# Minibinder variants against a winged helix DNA-binding domain-containing protein

The target is a winged helix DNA-binding domain-containing protein from Actinomycetes.

Target sequence: MSDPFPTNGLDDTVHQRHRLGILTIAAETETVEVSYLREALELTPGNLSRHLAVLEEADLIELERGYHGRRPKTWVRITAQGRHALEAELDALRELLRRRA

Starting binder sequence: SSLFEAFVGRPGEATPAQARAWAYPLLSLASRGLSPAELAVVRDFFEEARRRFPETGGELLRRFEERARQ

Predicted complex (target, then binder):
């Protein structure tokens, strides 16, 4: 299903609603726990894992593993490349808003 | 068509999860000082989200109003 928000051709990796959401949330907090993302975006663990893998392969995020007590936890950290890609997408989105205004 | 229909879909096609996914970048933009005209377009998105999905959309609209005031 094609995305109704036209890409500016800069980065199809970010031009997907869930991956854009992941980067937006991570950028506000620098890091974010995977469970928070799953709940916030209402994604299954498998779907979230797939989107994170795409972003990690593109060097837009890094995954950090650790523990809270005895429970394993994973955090997402946005990279500088991820911030740049996000900003380009947000600029395109704002241009769309301006044209609709 | 409204921004909501363009991003999320028409009645019967849209889900709360799709609305929520698109809400995050719009909330980020709202906190960056959009013009009144741009804010009106974004507000319309969140008001439609509330109409379609009262619980999810209501929460999202409250977050938008908080961001727009800053």
């Amino acid at each position: 299903m094609s995305d109704p928000f036209p890409t500016n051709g800069l980065d199809d990796t970010v031009h997907q609603r869930h991956r854009l959401g992941i980067l937006t949330i991570a950028a506000e907090t620098e890091t974010v726990e995977v469970s928070y993302l799953r709940e916030a975006l209402e994604l299954t663990p498998g779907n979230l894992s797939r989107h994170l893998a795409v972003l990690e392969e593109a060097d837009l995020i890094e995954l950090e593993r650790g523990y809270h007590g005895r429970r394993p936890k994973t955090w997402v950290r946005i990279t500088a490349q991820g911030r740049h890609a996000l900003e380009a997408e947000l600029d395109a989105l704002r241009e769309l808003l301006r044209r609709r205004a | 068509s409204s921004l909501f229909e363009a991003f999320v879909g028409r009645p019967g096609e849209a889900t709360p999860a799709q609305a929520r996914a698109w809400a995050y970048p719009l909330l980020s933009l709202a906190s960056r000082g959009l013009s009144p005209a741009e804010l009106a377009v974004v507000r319309d998105f969140f008001e439609e989200a509330r109409r379609r999905f009262p619980e999810t959309g209501g929460e999202l609209l409250r977050r938008f109003e908080e961001r727009a005031r800053q």

Every structure here is predicted, and every binding outcome is inferred from those models rather than measured.

## 1. P25L

With P25L, affinity for the target will probably fall below that of the starting design. P25, in binder helix 2, rests against target L20 and L93. Leucine keeps only L20, and neighbouring binder Y24 loses target T24. New contacts elsewhere do not compensate, which suggests that the compact proline ring suits this hydrophobic spot better.

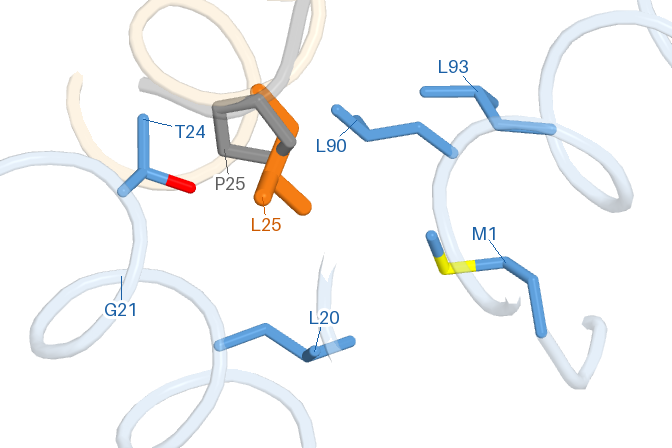
P25L near target L20, T24 and L93, with the old side chain gray, the new one orange and target residues blue. In every panel, a dashed line is a polar contact in that particular model; the text follows the consensus of the predictions, so the two can differ.

## 2. F7Y+R32N

Edited by F7Y+R32N, the binder is predicted to hold the target less strongly. In binder helix 1, F7 touches target P4, F5, L93 and L96, while tyrosine retains only L96. In helix 2, asparagine trades the R32 salt bridge with target E87 for a backbone hydrogen bond to target R94. Either the added hydroxyl or the lost charge could be responsible.

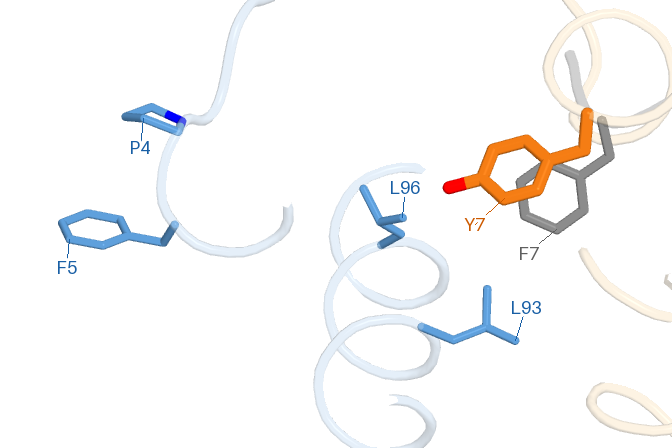
F7Y with target P4, F5, L93 and L96.

## 3. F7L

The computed verdict on F7L is beneficial, and this mutant becomes the running best. Leucine gives up the phenylalanine's packing and only grazes target R17, L93 and L96. However, binder L3 gains target L96 and L97, and binder Q18 gains target R17. The smaller side chain may let other parts of the binder settle closer.

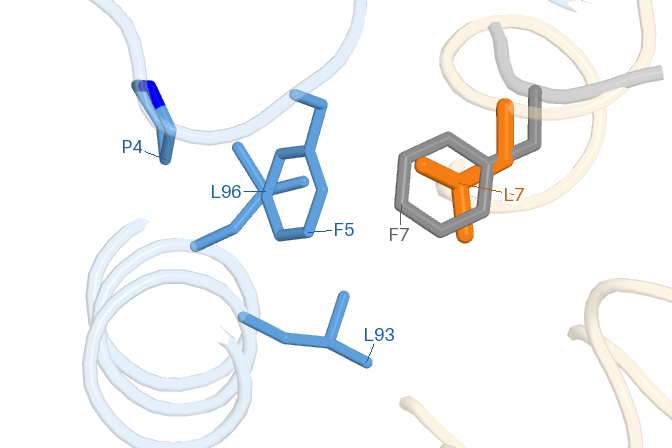
F7L with target P4, F5, L93 and L96.

## 4. G33F

With G33F added to F7L, the modelled complex seems more loosely bound. G33, in the loop after binder helix 2, just reaches target R94. Phenylalanine makes a backbone hydrogen bond to that residue, but its ring finds no packing partner, and binder L3 loses target L96. The turn may prefer glycine's backbone freedom.

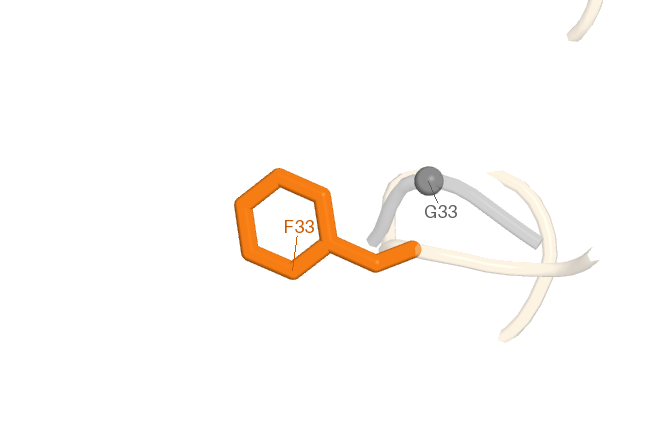
G33F, with no target residue near enough to be drawn.

## 5. A17N+V42F

In the event of A17N+V42F, predicted affinity drops sharply. A17 in binder helix 2 lies against target E42, which asparagine only brushes. In helix 3, phenylalanine keeps the valine's contact with target L97, but binder L3 loses that residue, and binder L34 and E38 stop packing against target R94. The larger ring may crowd this patch, though the two replacements are not separated.

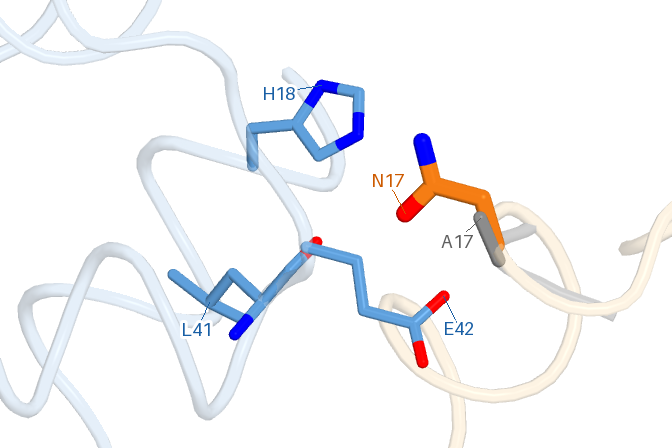
A17N beside target H18, L41 and E42.

## 6. P25A

If the binder carries P25A, it is expected to bind less strongly. Alanine keeps target L20 and loses target L93, as leucine does. Binder Y24 also loses its hydrogen bond to the backbone of target A40, while binder R20 gains one there. Since small and large replacements both fare worse, proline's shape or its effect on the helix probably matters.

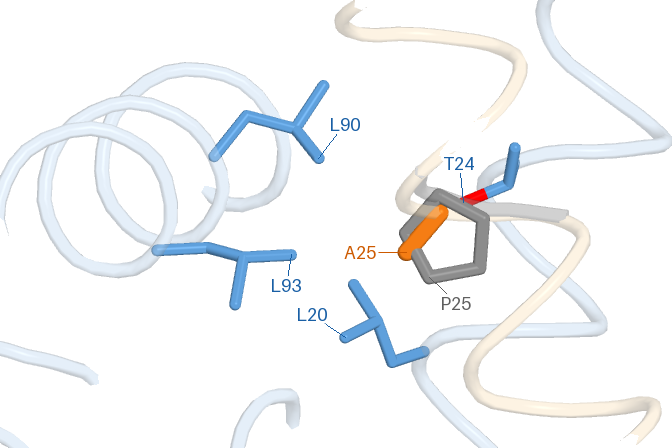
P25A among target L20, T24, L90 and L93.

## 7. R32Y+S35A

For R32Y+S35A, the predicted verdict is detrimental. Tyrosine gives up the salt bridge to target E87 and finds no lasting contact. In the binder loop, alanine loses the serine's faint touch on target R94. Both mutants that remove R32 fare worse, pointing to the charge pair, although each carries a second replacement.

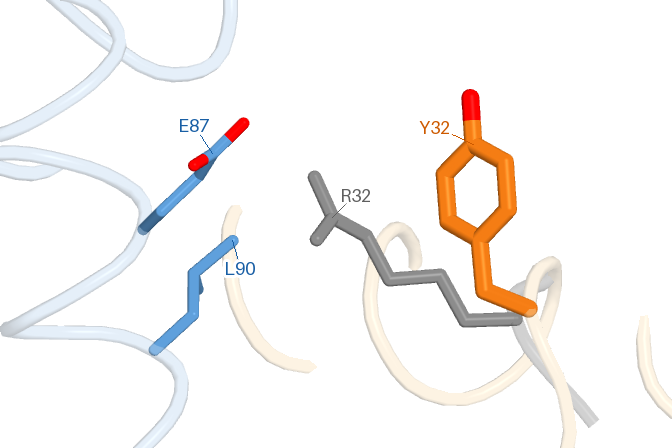
R32Y near target E87 and L90.

## 8. L26V+E38N

With L26V+E38N, the predicted complex seems far more loosely bound. In binder helix 2, the shorter valine scarcely reaches target L93, which leucine packs against. In helix 3, asparagine loses the glutamate's salt bridge and packing with target R94, instead touching target L97 and hydrogen bonding to the backbone of target R98. Binder P25 and L34 also lose target L93 and R94, respectively. Lost hydrophobic reach and lost charge may both contribute.

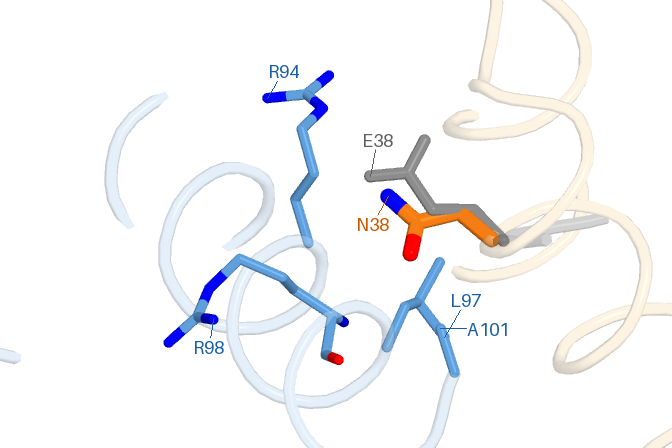
E38N with target R94, L97, R98 and A101.

## 9. L3R

Following L3R, affinity is expected to decrease greatly. L3 in binder helix 1 lies against target L96, L97 and R100. Arginine loses that packing and puts a positive charge close to R100, while binder P25 and L26 come away from target L93. Repulsion may contribute, but the size of the loss could reflect this wider disturbance of the hydrophobic interface.

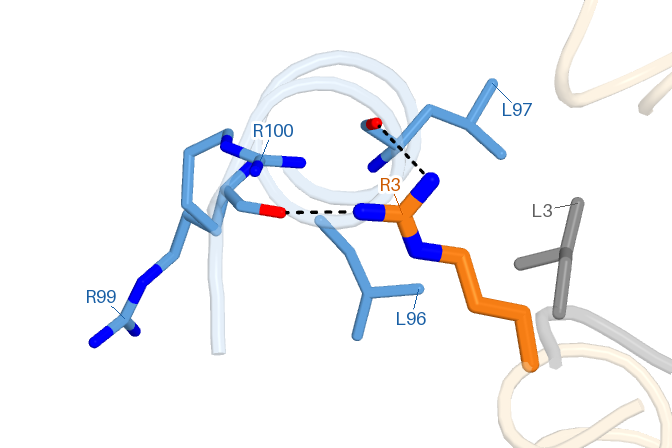
L3R beside target L96, L97, R99 and R100.

## 10. Q18A

Edited by Q18A, the binder is predicted to bind about as strongly, so the running best still carries F7L alone. Glutamine and alanine at this helix 2 position both rest on target R17, and binder L7 picks up target F5. The glutamine's amide appears dispensable.

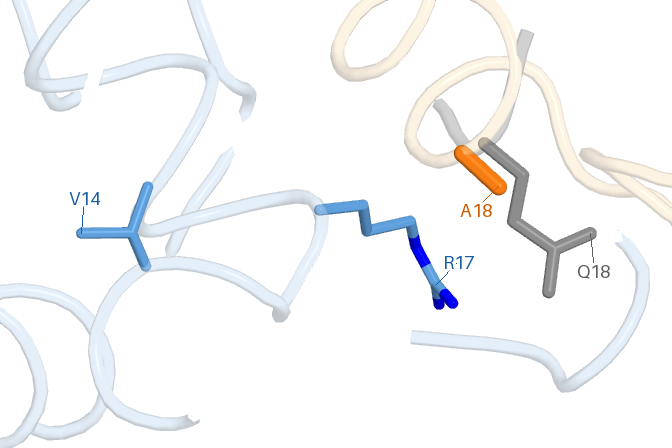
Q18A near target V14 and R17.

## 11. A17V

The computed verdict on A17V is inconsequential, and the replacement is not kept. Valine sits against target E42 as alanine does, and no other contact changes. The site seems to accept a little extra hydrophobic bulk without rewarding it.

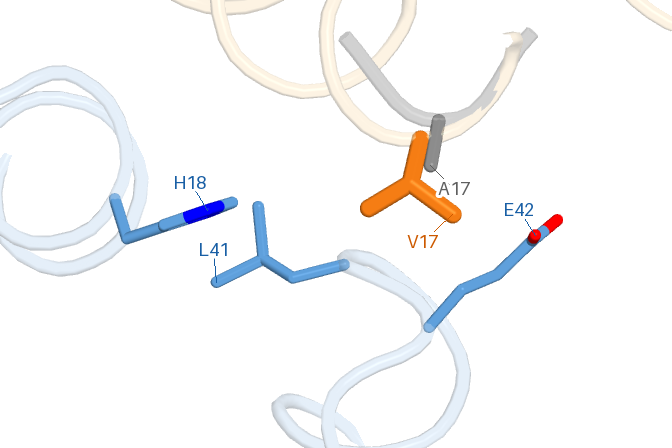
A17V beside target H18, L41 and E42.

## 12. L29G

With L29G, the modelled complex seems much more loosely bound. L29 in binder helix 2 nestles among target L90, L93 and R94, whereas glycine has only a glancing contact with R94. Binder Y24 also loses its hydrogen bond to target A40, binder P25 its packing with target L93, and binder R32 its salt bridge. The leucine probably anchors this stretch, and glycine may also destabilize the helix.

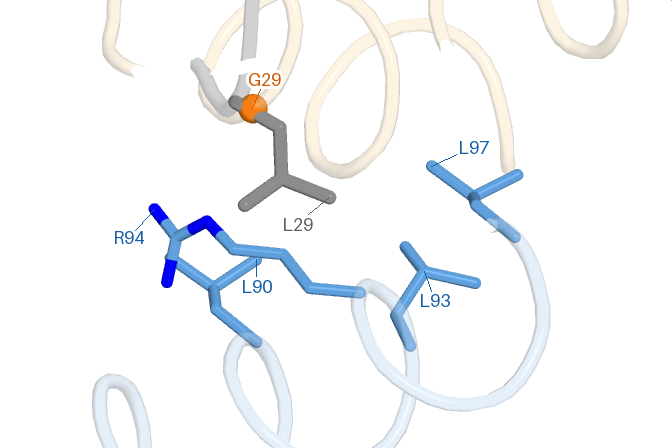
L29G among target L90, L93, R94 and L97.

## 13. W22V+A30V

In the event of W22V+A30V, predicted affinity increases, and both replacements join F7L in the running best. Both lie in binder helix 2. V22 keeps the tryptophan's contact with target R17, while position 30 has no consistent target partner before or after. Binder R20 gains target L41, binder A21 gains target H18, and binder G33 forms a backbone hydrogen bond to target R94. Removing the bulky indole may help seat the helix, but neither replacement is tested alone.

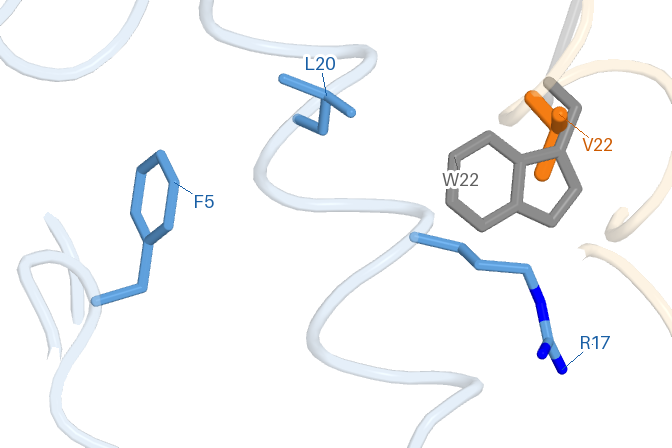
W22V with target F5, R17 and L20.

## 14. S2Q+A17W

If the new running best takes S2Q+A17W, it is expected to bind less strongly. Near the binder's N terminus, serine and glutamine alike only skim target R100, but binder S1 loses its backbone hydrogen bond to that residue. Tryptophan packs against target E42, which A17 now touches only lightly, and binder L34 gains target L97. These mixed changes do not clearly explain the decline.

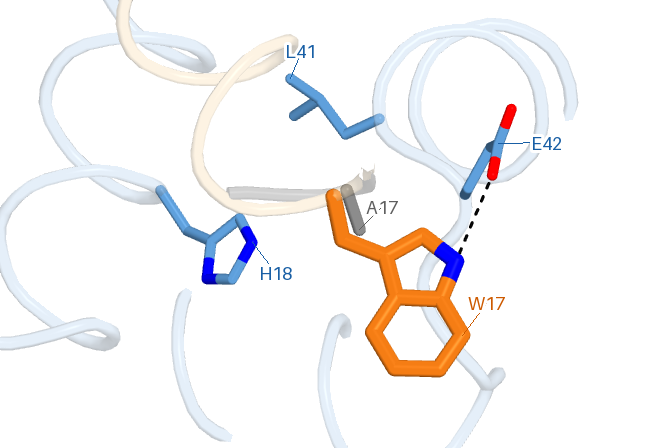
A17W beside target H18, L41 and E42.

## 15. L26I

For L26I, the predicted verdict is neutral, and leucine stays. Binder L26 now packs against target L93 and L97, while isoleucine only grazes L93. The thinner contact has no clear cost, perhaps because the side chain keeps its size and hydrophobicity.

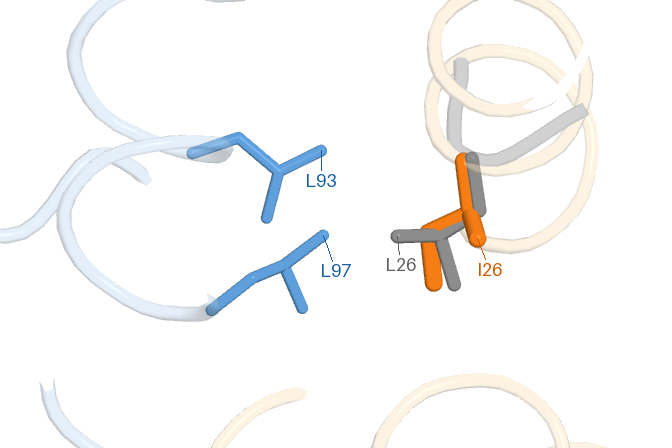
L26I near target L93 and L97.

## 16. L7K

With L7K, the computed complex seems about as tightly bound, and the running best is unchanged. Binder L7 touches target L93 and makes a backbone hydrogen bond to target R17. Lysine instead lies against target L96, presumably through its aliphatic stem, and binder L3 loses target L97. Position 7 apparently does not need a strictly hydrophobic residue.

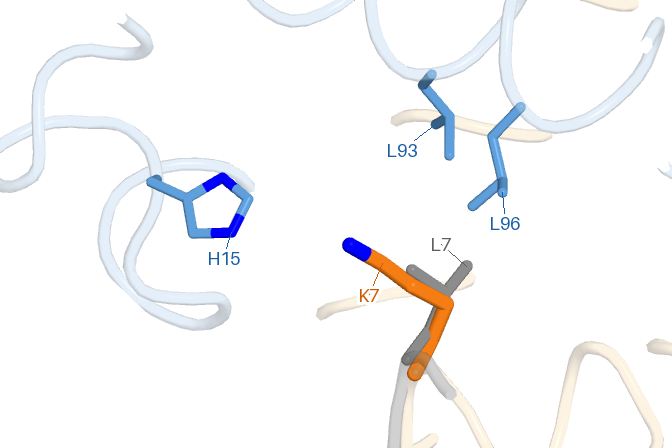
L7K with target H15, L93 and L96.

## 17. L3K+R67V

Following L3K+R67V, affinity is predicted to stay about level, and neither replacement is kept. Lysine retains target R100 but loses target L97, which binder L7 picks up. Target L93 loses binder L7 and P25 but gains binder V22. In binder helix 4, valine removes the salt bridge to target E28. This repacking may explain why a positive charge at position 3 is tolerated here, although the side chain, background and accompanying replacement all differ from L3R.

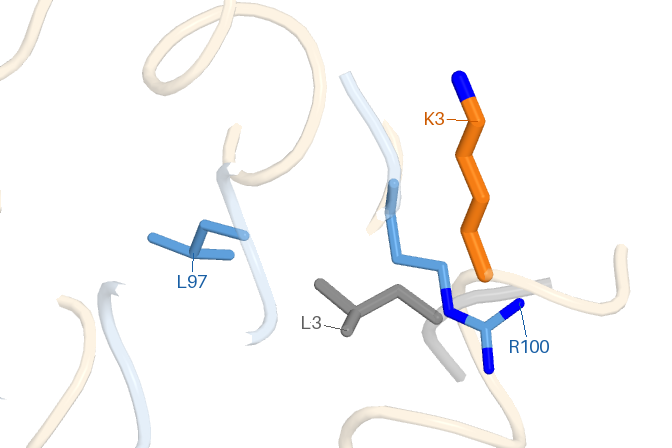
L3K beside target L97 and R100.

## 18. V22M

Edited by V22M, the binder is expected to bind about as strongly, so valine stays. Methionine keeps target R17 and extends to target L20. Binder L7 gains target F5, while binder R67 loses its salt bridge to target E28. Position 22 seems to accommodate either a short or a flexible hydrophobic side chain.

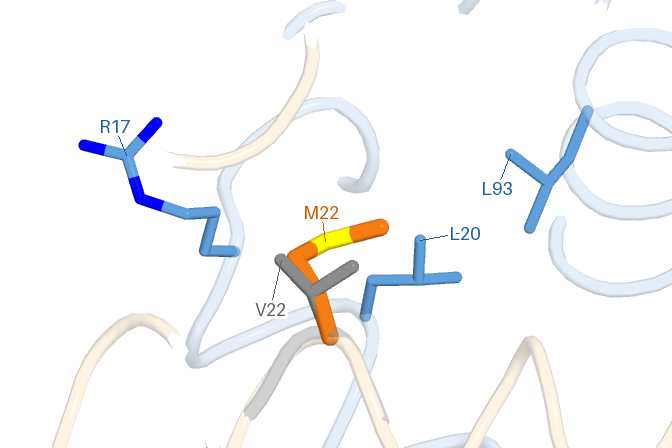
V22M with target R17, L20 and L93.

## The final design and what the target favors

The best design overall is mutant 13, which carries F7L+W22V+A30V. It is predicted to bind far better than the start, and its interface is modelled with confidence.

Final binder sequence: SSLFEALVGRPGEATPAQARAVAYPLLSLVSRGLSPAELAVVRDFFEEARRRFPETGGELLRRFEERARQ

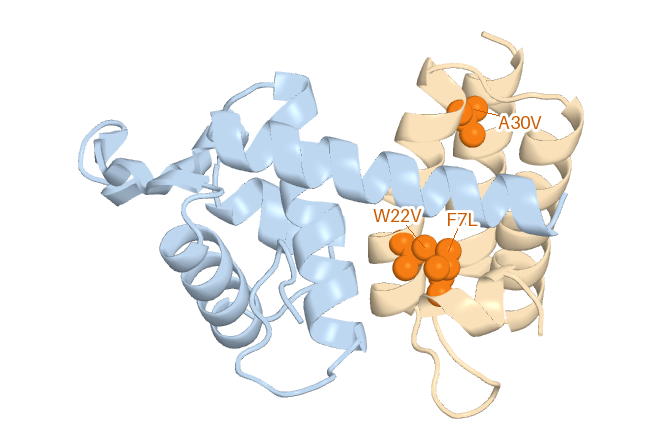
The whole final complex, with the target pale blue, the binder pale orange and side chains that differ from the start as orange spheres.

The predictions favor a hydrophobic binder face against target L20, L90, L93 and L97. Binder helix 2 carries its centre, with the clearest support for proline at 25 and leucine at 29, alongside leucine or isoleucine at 26. Binder L3 and V42 cover target L97. Binder Y24 spans target T24, I25, A40 and L41, though it is never replaced.

At the edges, the models favor keeping binder R32 opposite target E87 and binder E38 opposite target R94, on evidence from paired replacements only. The salt bridge from binder R67 appears less important. Nonaromatic side chains do well at binder position 7 (leucine or lysine) and, alongside V30, at 22 (valine or methionine). Alanine suffices at 17 and 18.

In the binder, the predictions argue against leucine or alanine at 25, glycine at 29, arginine at 3 and phenylalanine at 33. Asparagine or tryptophan at 17, valine at 26 and phenylalanine at 42 also merit caution, although each appears only with another replacement.